Designing an antibody Fv against ribosomal protein uL24

The target is bacterial large ribosomal subunit protein uL24: MKKIKIKKDDQVLVIAGKDKGKKGNVIRVITSKNQAVVEGVNISTRHIKARPGVSQTGIVKGESPIHISNLLLVDPETGKSGRAYKKKLEDGSKVRMVKSGRR

The starting binder is an antibody Fv with a heavy and a light chain: VH: QVHLEESGGGLVKPGGSLRLSCVASGFTFSKYDMSWIRQAPGKGLEWLSYIFSTGYEISNADSMKGRFTISRDNARSSLYLQVHSLRVEDTAVYYCARNDDEDDYDNSYVDHWGQGTLVTVSS VL: QSALTQPPSASGTPGQRVTISCSGSSSNIGASYVHWYQQLPGTAPKLLIYSNNKRPSGVPDRFSGSRSGTSASLAISGLRSEDEADYYCAALDISRDVWVFGTGTKVTVL

This is the structural model for those sequences.
């Protein structure tokens, strides 16, 4: 089963595309597509289609998924960004660590 | 306590339209993804549509394409399914469903179901 | 169409162990999590097992789930008359971005 190292509530840094340099909290992950939805990042506009009986034409703005290759995890303790990895502790539990990069 | 109350079902002729509604209470509606699921009489469950908590992202089953539209109104804690061009095979109980996950869309499951509203399509 | 395959029925006497298989593919069970729902006669379904093998609060530990490869299994140990119901597995099919249910299994307590 596929797993990714970014999870909900992580702070991430966008490293490519129109939102490069933004930081935001992960709202959710989509592991099968290697994507995450990040607060304030990749905001898109969508028209909600009207239907008979429920006439609703709306502009909905929301965060669209962004591929995790465009994201680095921000270490909450140091504020530095980098790739996530898991470190196994002596009691068998795992914690996520950040391998520091430039910044 | 979580409660989901569907309404808007009834008898309709082929080619007709209905608007199904679901009023949610007992939880913060805007924090949860929602689904519509149906069950034809004596048959199994069929997932129809999934809508993100924000209302922006929507995933529909192929069988619904172009005929059914999911929407939500977070200010009114309400979920909707607009159905049109109804056929006899659309006869079913339609369930409002609250989705939860383990922080991953791929692991989404229904943690609460409404009691359902019956749609009967008959000439 | 690409429903997950379950046996249409299963039966046992009180106290027996009953297992229900759920067969899928590499694009659904093989790639995502399996959930199980119980539907008592005349009622809406309810969550029984989520994320392959987790029980929500209030579900007895005689219900257990497992997943291996492209298949999943629900086991009911210590079968009771109140377990007579329809059981459905479910998973995301990642190739189509749709949720699929199993065909359903009616459990009868003899």
């Amino acid at each position: 089963m596929k797993k990714i190292k970014i999870k909900k509530d992580d702070q991430v840094l966008v490293i490519a595309g129109k939102d490069k340099g933004k930081k935001g909290n992960v709202i959710r992950v989509i592991t099968s597509k290697n994507q995450a939805v990040v607060e304030g990042v990749n905001i898109s506009t969508r028209h909600i289609k009207a239907r008979p009986g429920v006439s609703q034409t709306g502009i909905v703005k929301g965060e669209s998924p962004i591929h995790i290759s465009n994201l680095l995890l921000v270490d909450p303790e140091t504020g530095k960004s980098g790739r996530a990895y898991k470190k196994k502790l002596e009691d068998g539990s795992k914690v996520r660590m950040v391998k520091s990069g430039r910044r | 306590q979580v409660h989901l109350e569907e309404s808007g079902g009834g008898l309709v002729k082929p080619g007709g339209s209905l608007r199904l509604s679901c009023v949610a209470s007992g939880f913060t509606f805007s924090k949860y993804d929602m689904s519509w699921i149906r069950q034809a009489p004596g048959k199994g469950l069929e997932w129809l549509s999934y809508i993100f908590s924000t209302g922006y992202e929507i995933s529909n089953a192929d069988s619904m394409k172009g005929r059914f539209t999911i929407s939500r109104d977070n200010a009114r804690s309400s979920l909707y399914l607009q159905v049109h061009s109804l056929r006899v095979e659309d006869t079913a109980v339609y369930y409002c469903a609250r989705n939860d996950d383990e922080d991953d869309y791929d692991n989404s499951y229904v943690d609460h179901w409404g009691q359902g509203t019956l749609v009967t399509v008959s000439s | 169409q690409s429903a997950l395959t379950q046996p249409p029925s299963a039966s046992g006497t009180p106290g027996q162990r009953v297992t229900i298989s759920c067969s899928g593919s590499s694009s659904n069970i093989g790639a995502s999590y399996v959930h199980w729902y119980q539907q008592l006669p005349g009622t809406a379904p309810k969550l029984l097992i989520y994320s392959n093998n987790k029980r929500p609060s209030g579900v007895p530990d005689r219900f257990s789930g497992s997943r291996s490869g492209t298949s999943a299994s629900l086991a009911i140990s210590g079968l009771r008359s109140e377990d007579e119901a329809d059981y459905y597995c479910a998973a995301l099919d990642i190739s189509r971005d749709v949720w699929v249910f199993g065909t359903g299994t009616k459990v009868t307590v003899l």

The site on the target takes in a strand from Ile27 to Ile30, the helical residues Thr31 and Ser32, and further strand segments around Ser44, Arg46 and Val60 to Glu63. Loops contribute Met1, Lys8, Ser64 and the stretch from Arg51 to Gln56.

Nothing here has been measured: every structure and every effect on binding is a computed prediction. Residues are numbered sequentially along each chain, without an antibody numbering scheme, and binder residues are marked heavy or light. Each variant is compared with the parent, meaning the best design up to that point. The first parent is the starting Fv, which cannot be placed on the target with confidence.

Does heavy D104L with light D97W favour or disfavour binding? The pair is predicted to disfavour it. Both replacements exchange a CDR3 carboxylate for a larger hydrophobic side chain. Neither parent nor variant has a reliable position on the target, so contacts cannot explain the drop, and the starting Fv remains the parent.

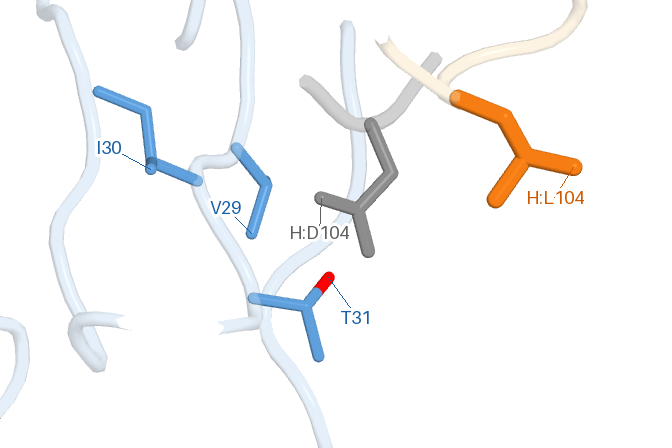
Heavy D104L near target Val29, Ile30 and Thr31, with the old side chain in gray, the new one in orange and target residues in blue. Only one of the repeated predictions is pictured each time, with dashes for its possible hydrogen bonds; only those that persist from model to model count as bonds in the text.

Is complex formation favoured or disfavoured by heavy Y56F/S108A? It is favoured in the prediction, and a definite binding arrangement emerges. Heavy Phe56, in CDR-H2, lies against target Ser44, Thr45, Arg46, Val60, Lys61 and Gly62, while heavy Ala108, in CDR-H3, makes no lasting contact. Each replacement removes a hydroxyl. A plain phenyl ring plausibly suits a surface offering valine, glycine and the aliphatic stems of arginine and lysine, but the two changes arrive together and neither can claim the gain alone. Both are carried forward.

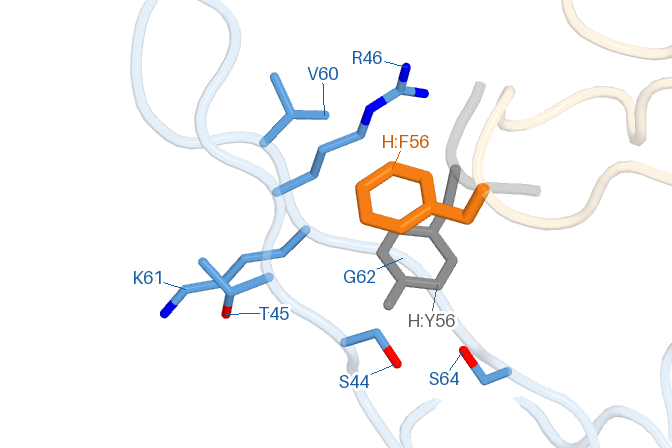
Heavy Y56F with target Ser44 to Arg46, Val60 to Gly62 and Ser64.

If you were choosing what to order, would heavy D104I be a better or worse buy than the parent? Far worse, as predicted binding drops steeply. In the parent, heavy Asp104 of CDR-H3 rests against target Val29 and hydrogen-bonds to both the backbone and the side chain of target Thr31. Isoleucine has a side chain that can make neither bond, and the variant loses its defined position. This single replacement suggests that the polar grip on target Thr31 anchors the loop. The parent stays.

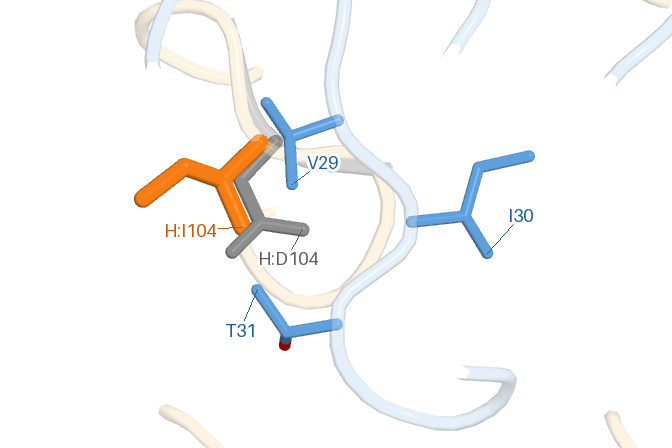
Heavy D104I beside target Val29, Ile30 and Thr31.

What is the predicted binding consequence of heavy E57M? Improvement. Heavy Glu57, in CDR-H2, hydrogen-bonds to target Ser64 and leans on target Pro65, and methionine keeps only the proline contact. Elsewhere, heavy Phe52 leaves target Ile30, and heavy Asp103 loses a backbone hydrogen bond to target Val29. A tally of contacts therefore does not explain the gain. One possibility is that a flexible nonpolar chain sits more comfortably beside proline than a carboxylate that must shed water. Heavy Met57 joins the parent.

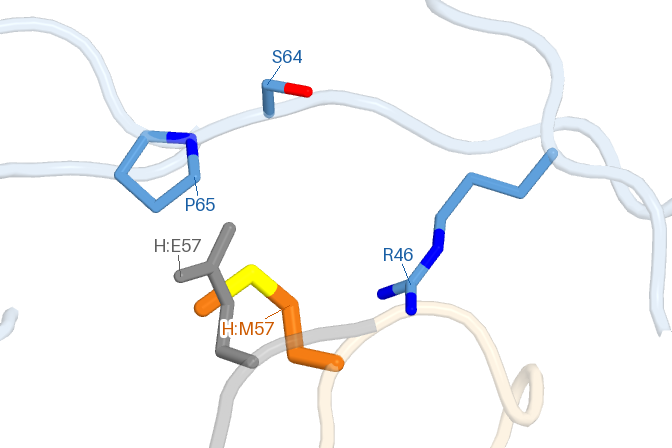
Heavy E57M with target Arg46, Ser64 and Pro65.

If the binder carried heavy Y109W, would its binding get stronger? No, it is expected to weaken. Heavy Tyr109, in CDR-H3, has no persistent contact with the target, yet with tryptophan there the complex becomes uncertain. No direct interaction accounts for this, though the larger ring may disturb the loop's shape. Tyrosine is retained.

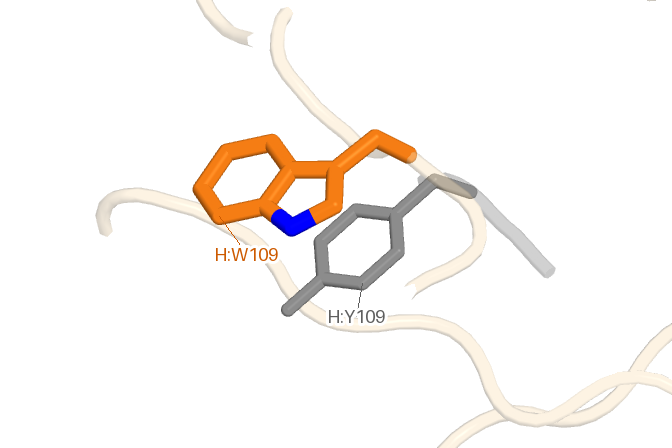
Heavy Y109W, with no target residue near enough to be drawn.

Would the heavy D103P variant bind better or worse than the parent? Neither; predicted binding is about the same. Heavy Asp103, in CDR-H3, lies against target Lys8 and forms a salt bridge with it. Proline keeps the close contact, gives up the charge pair and gains a backbone-to-backbone hydrogen bond with target Val29. Light Asp97 also loses its salt bridge to target Lys33. These bridges appear to be replaceable, but with no net gain the proline is not adopted.

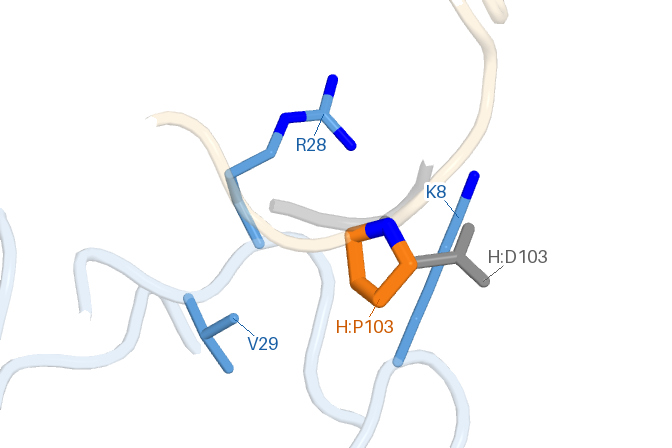
Heavy D103P with target Lys8, Arg28 and Val29.

Does heavy D104I with light G30D favour or disfavour binding? The prediction strongly disfavours it. Heavy position 104 again loses its hydrogen bonds to target Thr31, and the Fv no longer settles on the target. Light Gly30, in CDR-L1, only grazes target Met1 in the parent. The isoleucine was very damaging by itself earlier, so it probably suffices to explain the loss, and the light-chain aspartate offers no rescue. Both are dropped.

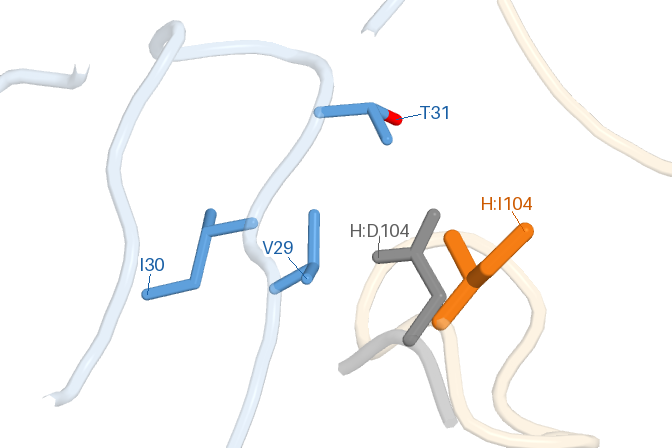
Heavy D104I near target Val29 to Thr31, from the variant that also carries light G30D.

Is complex formation favoured or disfavoured by heavy S53E with light S32V? Neither; computed binding is essentially unaffected. Heavy Ser53, in CDR-H2, just brushes target Arg28, and glutamate brushes target Ile27 and Arg28 without forming a salt bridge. Light position 32, in CDR-L1, stays in marginal contact with target Met1 as either serine or valine. Placing an acid near an arginine does not guarantee that they pair. The parent is unchanged.

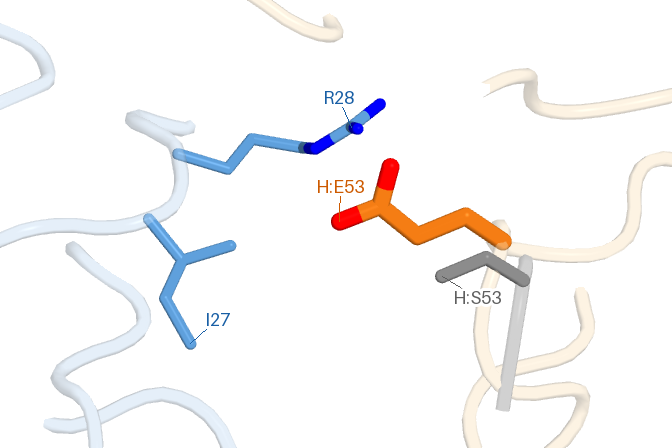
Heavy S53E beside target Ile27 and Arg28.

Before ordering heavy D103V/D104W, should you expect better or worse binding than the parent's? Much worse, according to the prediction. The two CDR-H3 aspartates provide the salt bridge to target Lys8 and the hydrogen bonds to target Thr31. Valine and tryptophan remove both carboxylates, and no dependable complex remains. The earlier single replacements point to heavy position 104 as the likelier cause, though valine at heavy 103 is untested alone. Both aspartates stay.

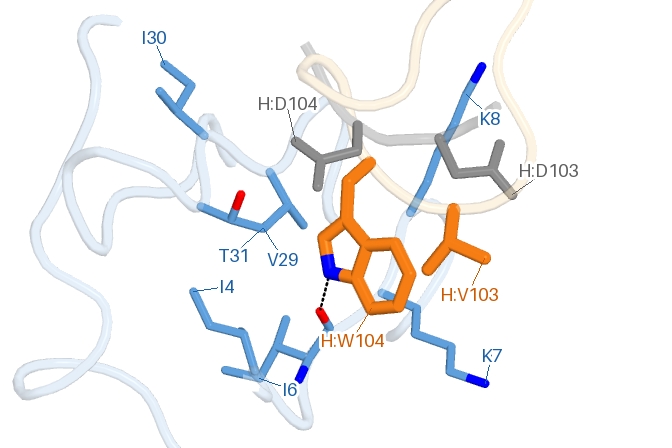
Heavy D103V/D104W with target Ile4, Ile6 to Lys8 and Val29 to Thr31.

Which word sums up the predicted change in binding from heavy F56I with light D97L? None. Heavy Ile56 still meets target Ser44, Arg46, Val60 and Gly62, but lacks the phenylalanine's contacts with target Lys61 and Ser64. The backbone hydrogen bond to target Arg46 now comes from heavy Gly55 instead of heavy position 56, and heavy Asp103 regains its backbone bond to target Val29. In CDR-L3, light Leu97 lies against target Lys33 where aspartate formed a salt bridge. The patch at heavy 56 thus seems to accept a nonpolar side chain without an aromatic ring, at least in this pairing. Neither replacement is kept.

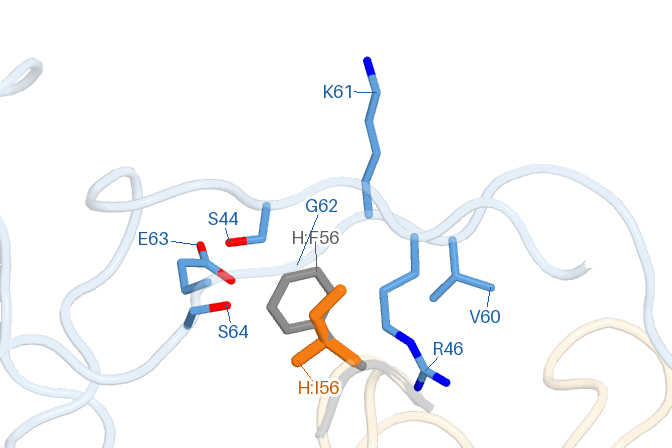
Heavy F56I with target Ser44, Arg46 and Val60 to Ser64.

If the binder carried heavy F52Y and light D97L, would it bind more strongly? No, modelled binding weakens sharply. In the parent, heavy Phe52 of CDR-H2 sits against target Arg28 and light Asp97 pairs with target Lys33, whereas the variant cannot be placed reliably. Light D97L was tolerated in the previous pairing, so suspicion falls on the tyrosine. Its hydroxyl may be crowded or left without a partner, although no variant tests it alone. The parent stands.

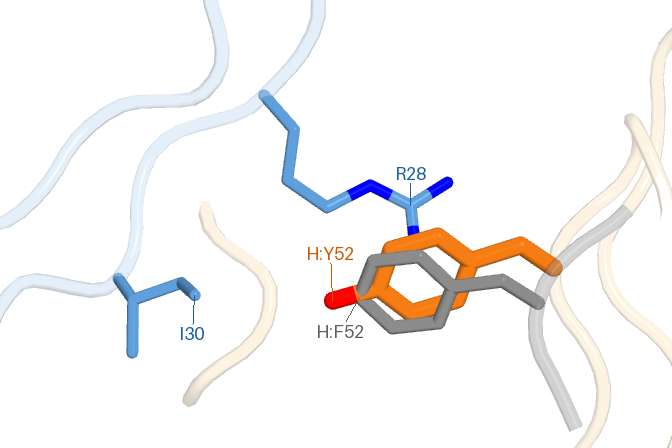
Heavy F52Y beside target Arg28 and Ile30.

Would the heavy D103V/D104A variant bind better or worse than the parent? It is predicted to bind worse. The side chains that bond to target Lys8 and Thr31 are removed again, and the arrangement of the complex becomes unclear. Alanine is small, so excess bulk at heavy 104 is unlikely to be the whole problem. Loss of the carboxylate is common to the leucine, isoleucine, tryptophan and alanine variants, and is the simplest inference. The pair is set aside.

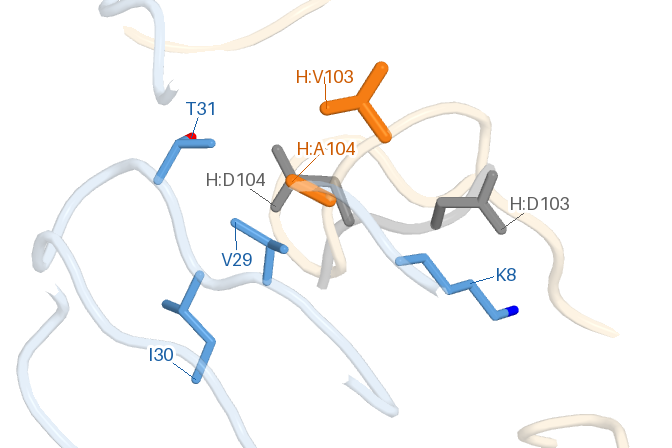
Heavy D103V/D104A with target Lys8 and Val29 to Thr31.

Does heavy M57E/D103P favour or disfavour binding? It disfavours predicted binding. The restored heavy Glu57 keeps the contact with target Pro65 and forms a salt bridge to target Arg46, and heavy Phe52 returns to target Ile30. Heavy Pro103 loses target Lys8 and only skims target Arg28. Proline alone made little difference and methionine previously outperformed glutamate, so the reversal at heavy 57 probably contributes, despite its new salt bridge. The parent keeps heavy Met57 and heavy Asp103.

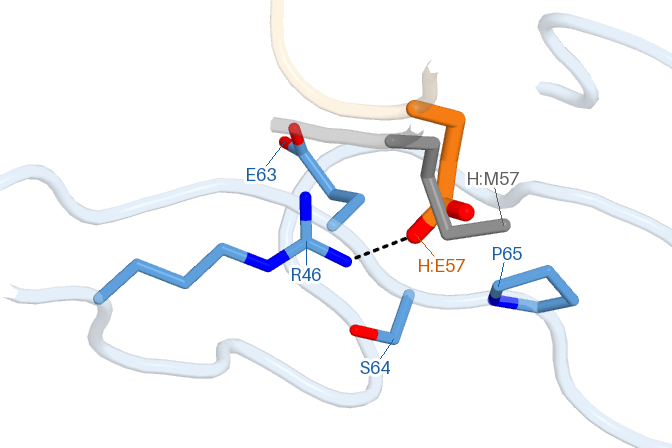
Heavy M57E with target Arg46, Glu63, Ser64 and Pro65.

Is complex formation favoured or disfavoured by heavy D101Q with light I94V? The computation favours it. Heavy position 101, in CDR-H3, remains at the fringe of target Arg28, and light Val94, in CDR-L3, rests on target Ser32 as isoleucine did. Heavy Asp103 gains the backbone bond to target Val29, while heavy Asp106 loses contact with target Thr31 and light Asp97 loses its bridge to target Lys33. These mixed shifts give no clear reason for the gain, nor do they show which replacement is responsible. Both enter the parent.

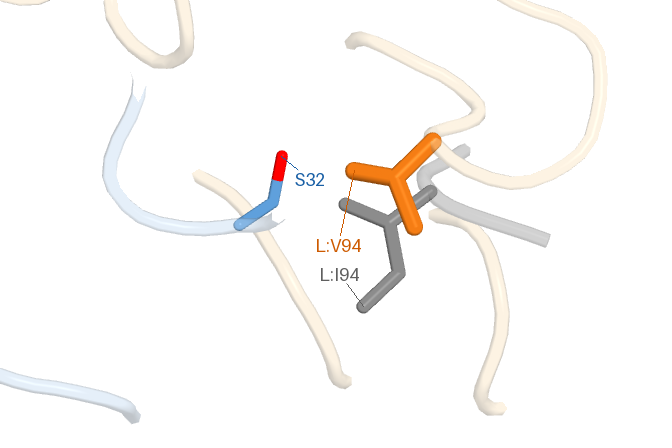
Light I94V beside target Ser32.

Suppose you are weighing an order for heavy D33Q with light V94G: does it bind better or worse than the parent? Predicted binding is far worse. Heavy Asp33, in CDR-H1, forms a salt bridge with target Arg28, which neutral glutamine cannot reproduce. Glycine at light 94 removes the side chain that meets target Ser32 and may loosen CDR-L3. The Fv loses its clear placement, and either change or both could be the cause. Neither is carried forward.

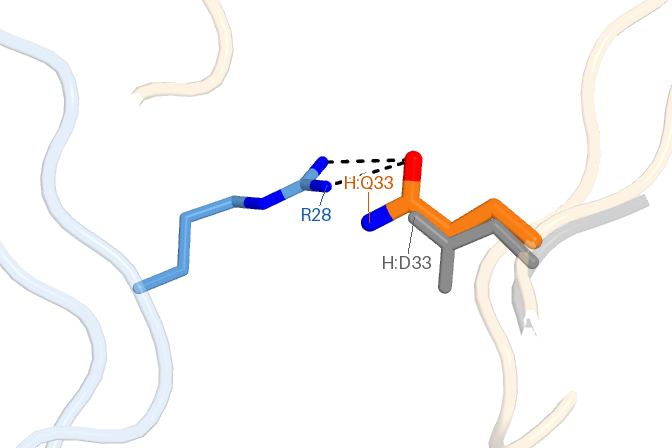
Heavy D33Q beside target Arg28.

What does heavy E102G with light L92K bring to predicted binding? Improvement. Heavy Glu102, in CDR-H3, has no stable target contact, and glycine only just reaches target Lys8. Light position 92, in CDR-L3, makes no consistent contact as leucine or lysine. The larger changes are elsewhere: heavy Ser53 and heavy Gln101 gain hydrogen bonds to target Arg28, and heavy Asp106 gains one to the backbone of target Thr31. Meanwhile heavy Met57 leaves target Pro65, and heavy Asp103 gives up its packing against target Lys8 and its bond to target Val29. Glycine may let CDR-H3 reseat itself, but an indirect effect of the lysine is also possible. The pair is adopted.

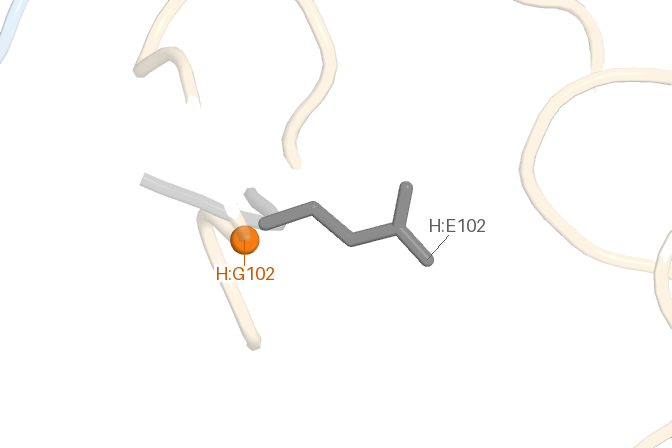
Heavy E102G, with no target residue close enough to appear.

If the binder carried light K54E, would its binding get stronger? No, it is expected to stay about the same. Light position 54, in CDR-L2, holds no sustained contact with the target as lysine or glutamate. Although uL24 is rich in basic residues, reversing this peripheral charge brings no evident benefit, and lysine stays.

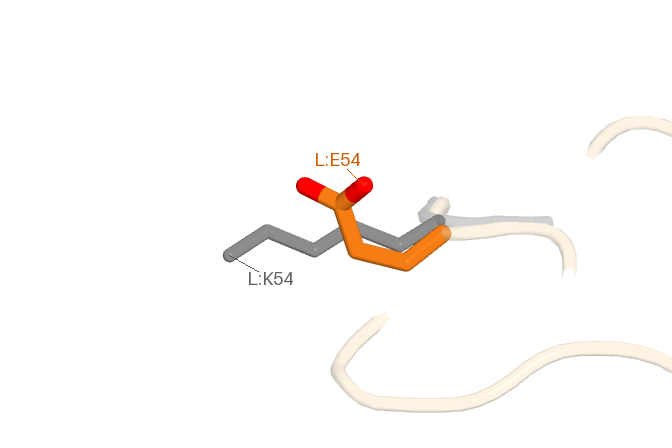
Light K54E, with no target residue within drawing range.

The best design overall carries heavy Y56F/E57M/D101Q/E102G/S108A and light L92K/I94V: VH: QVHLEESGGGLVKPGGSLRLSCVASGFTFSKYDMSWIRQAPGKGLEWLSYIFSTGFMISNADSMKGRFTISRDNARSSLYLQVHSLRVEDTAVYYCARNDQGDDYDNAYVDHWGQGTLVTVSS VL: QSALTQPPSASGTPGQRVTISCSGSSSNIGASYVHWYQQLPGTAPKLLIYSNNKRPSGVPDRFSGSRSGTSASLAISGLRSEDEADYYCAAKDVSRDVWVFGTGTKVTVL

It is predicted to bind far better than the starting Fv, although confidence in the modelled interface is only moderate.

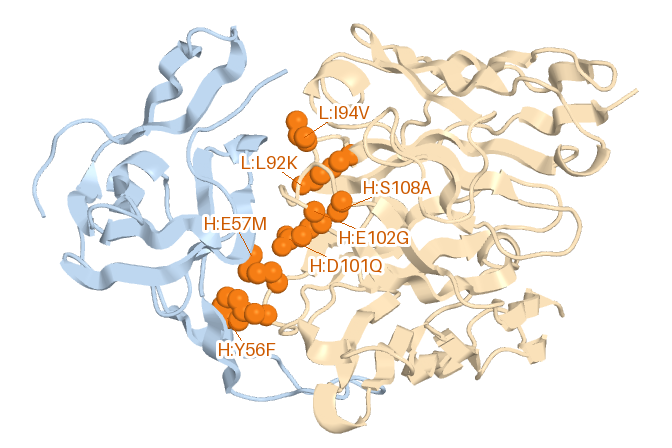
The whole final complex, with the target in pale blue, the binder in pale orange and side chains that differ from the start as orange spheres.

The predictions favour a binder that holds the target from Arg28 to Ser32 with well-placed polar groups. Target Arg28 is surrounded by a salt bridge from heavy Asp33, hydrogen bonds from heavy Ser53 and heavy Gln101, and the ring of heavy Phe52. Heavy Asp104, the best-supported requirement, supplies a short carboxylate for target Thr31. Heavy Tyr105 pairs its backbone with target Val29 and covers target Ile30, and heavy Asp106 hydrogen-bonds to target Thr31 and Ser32. Light Val94 adds a compact nonpolar contact with target Ser32.

On the patch formed by target Ser44, Arg46 and Val60 to Gly62, the predictions favour a nonpolar side chain at heavy 56, either phenylalanine or apparently isoleucine. Next door, methionine is preferred to glutamate at heavy 57, even though it ends without a firm contact. Heavy Ser71, Arg72, Tyr80 and Gln82 in the framework meet target Pro52, Gly53 and Ser55, and light Tyr33 and Arg67 meet target Met1, but none of these binder positions was varied.

The predictions argue against nonpolar replacements at heavy 104 and tryptophan at heavy 109. Less certainly, since they were tried only in pairs, they argue against tyrosine at heavy 52, loss of the acid at heavy 33 and glycine at light 94. Salt bridges to target Lys8 and Lys33 appear optional, and simply adding acids against this basic target brings no predicted reward.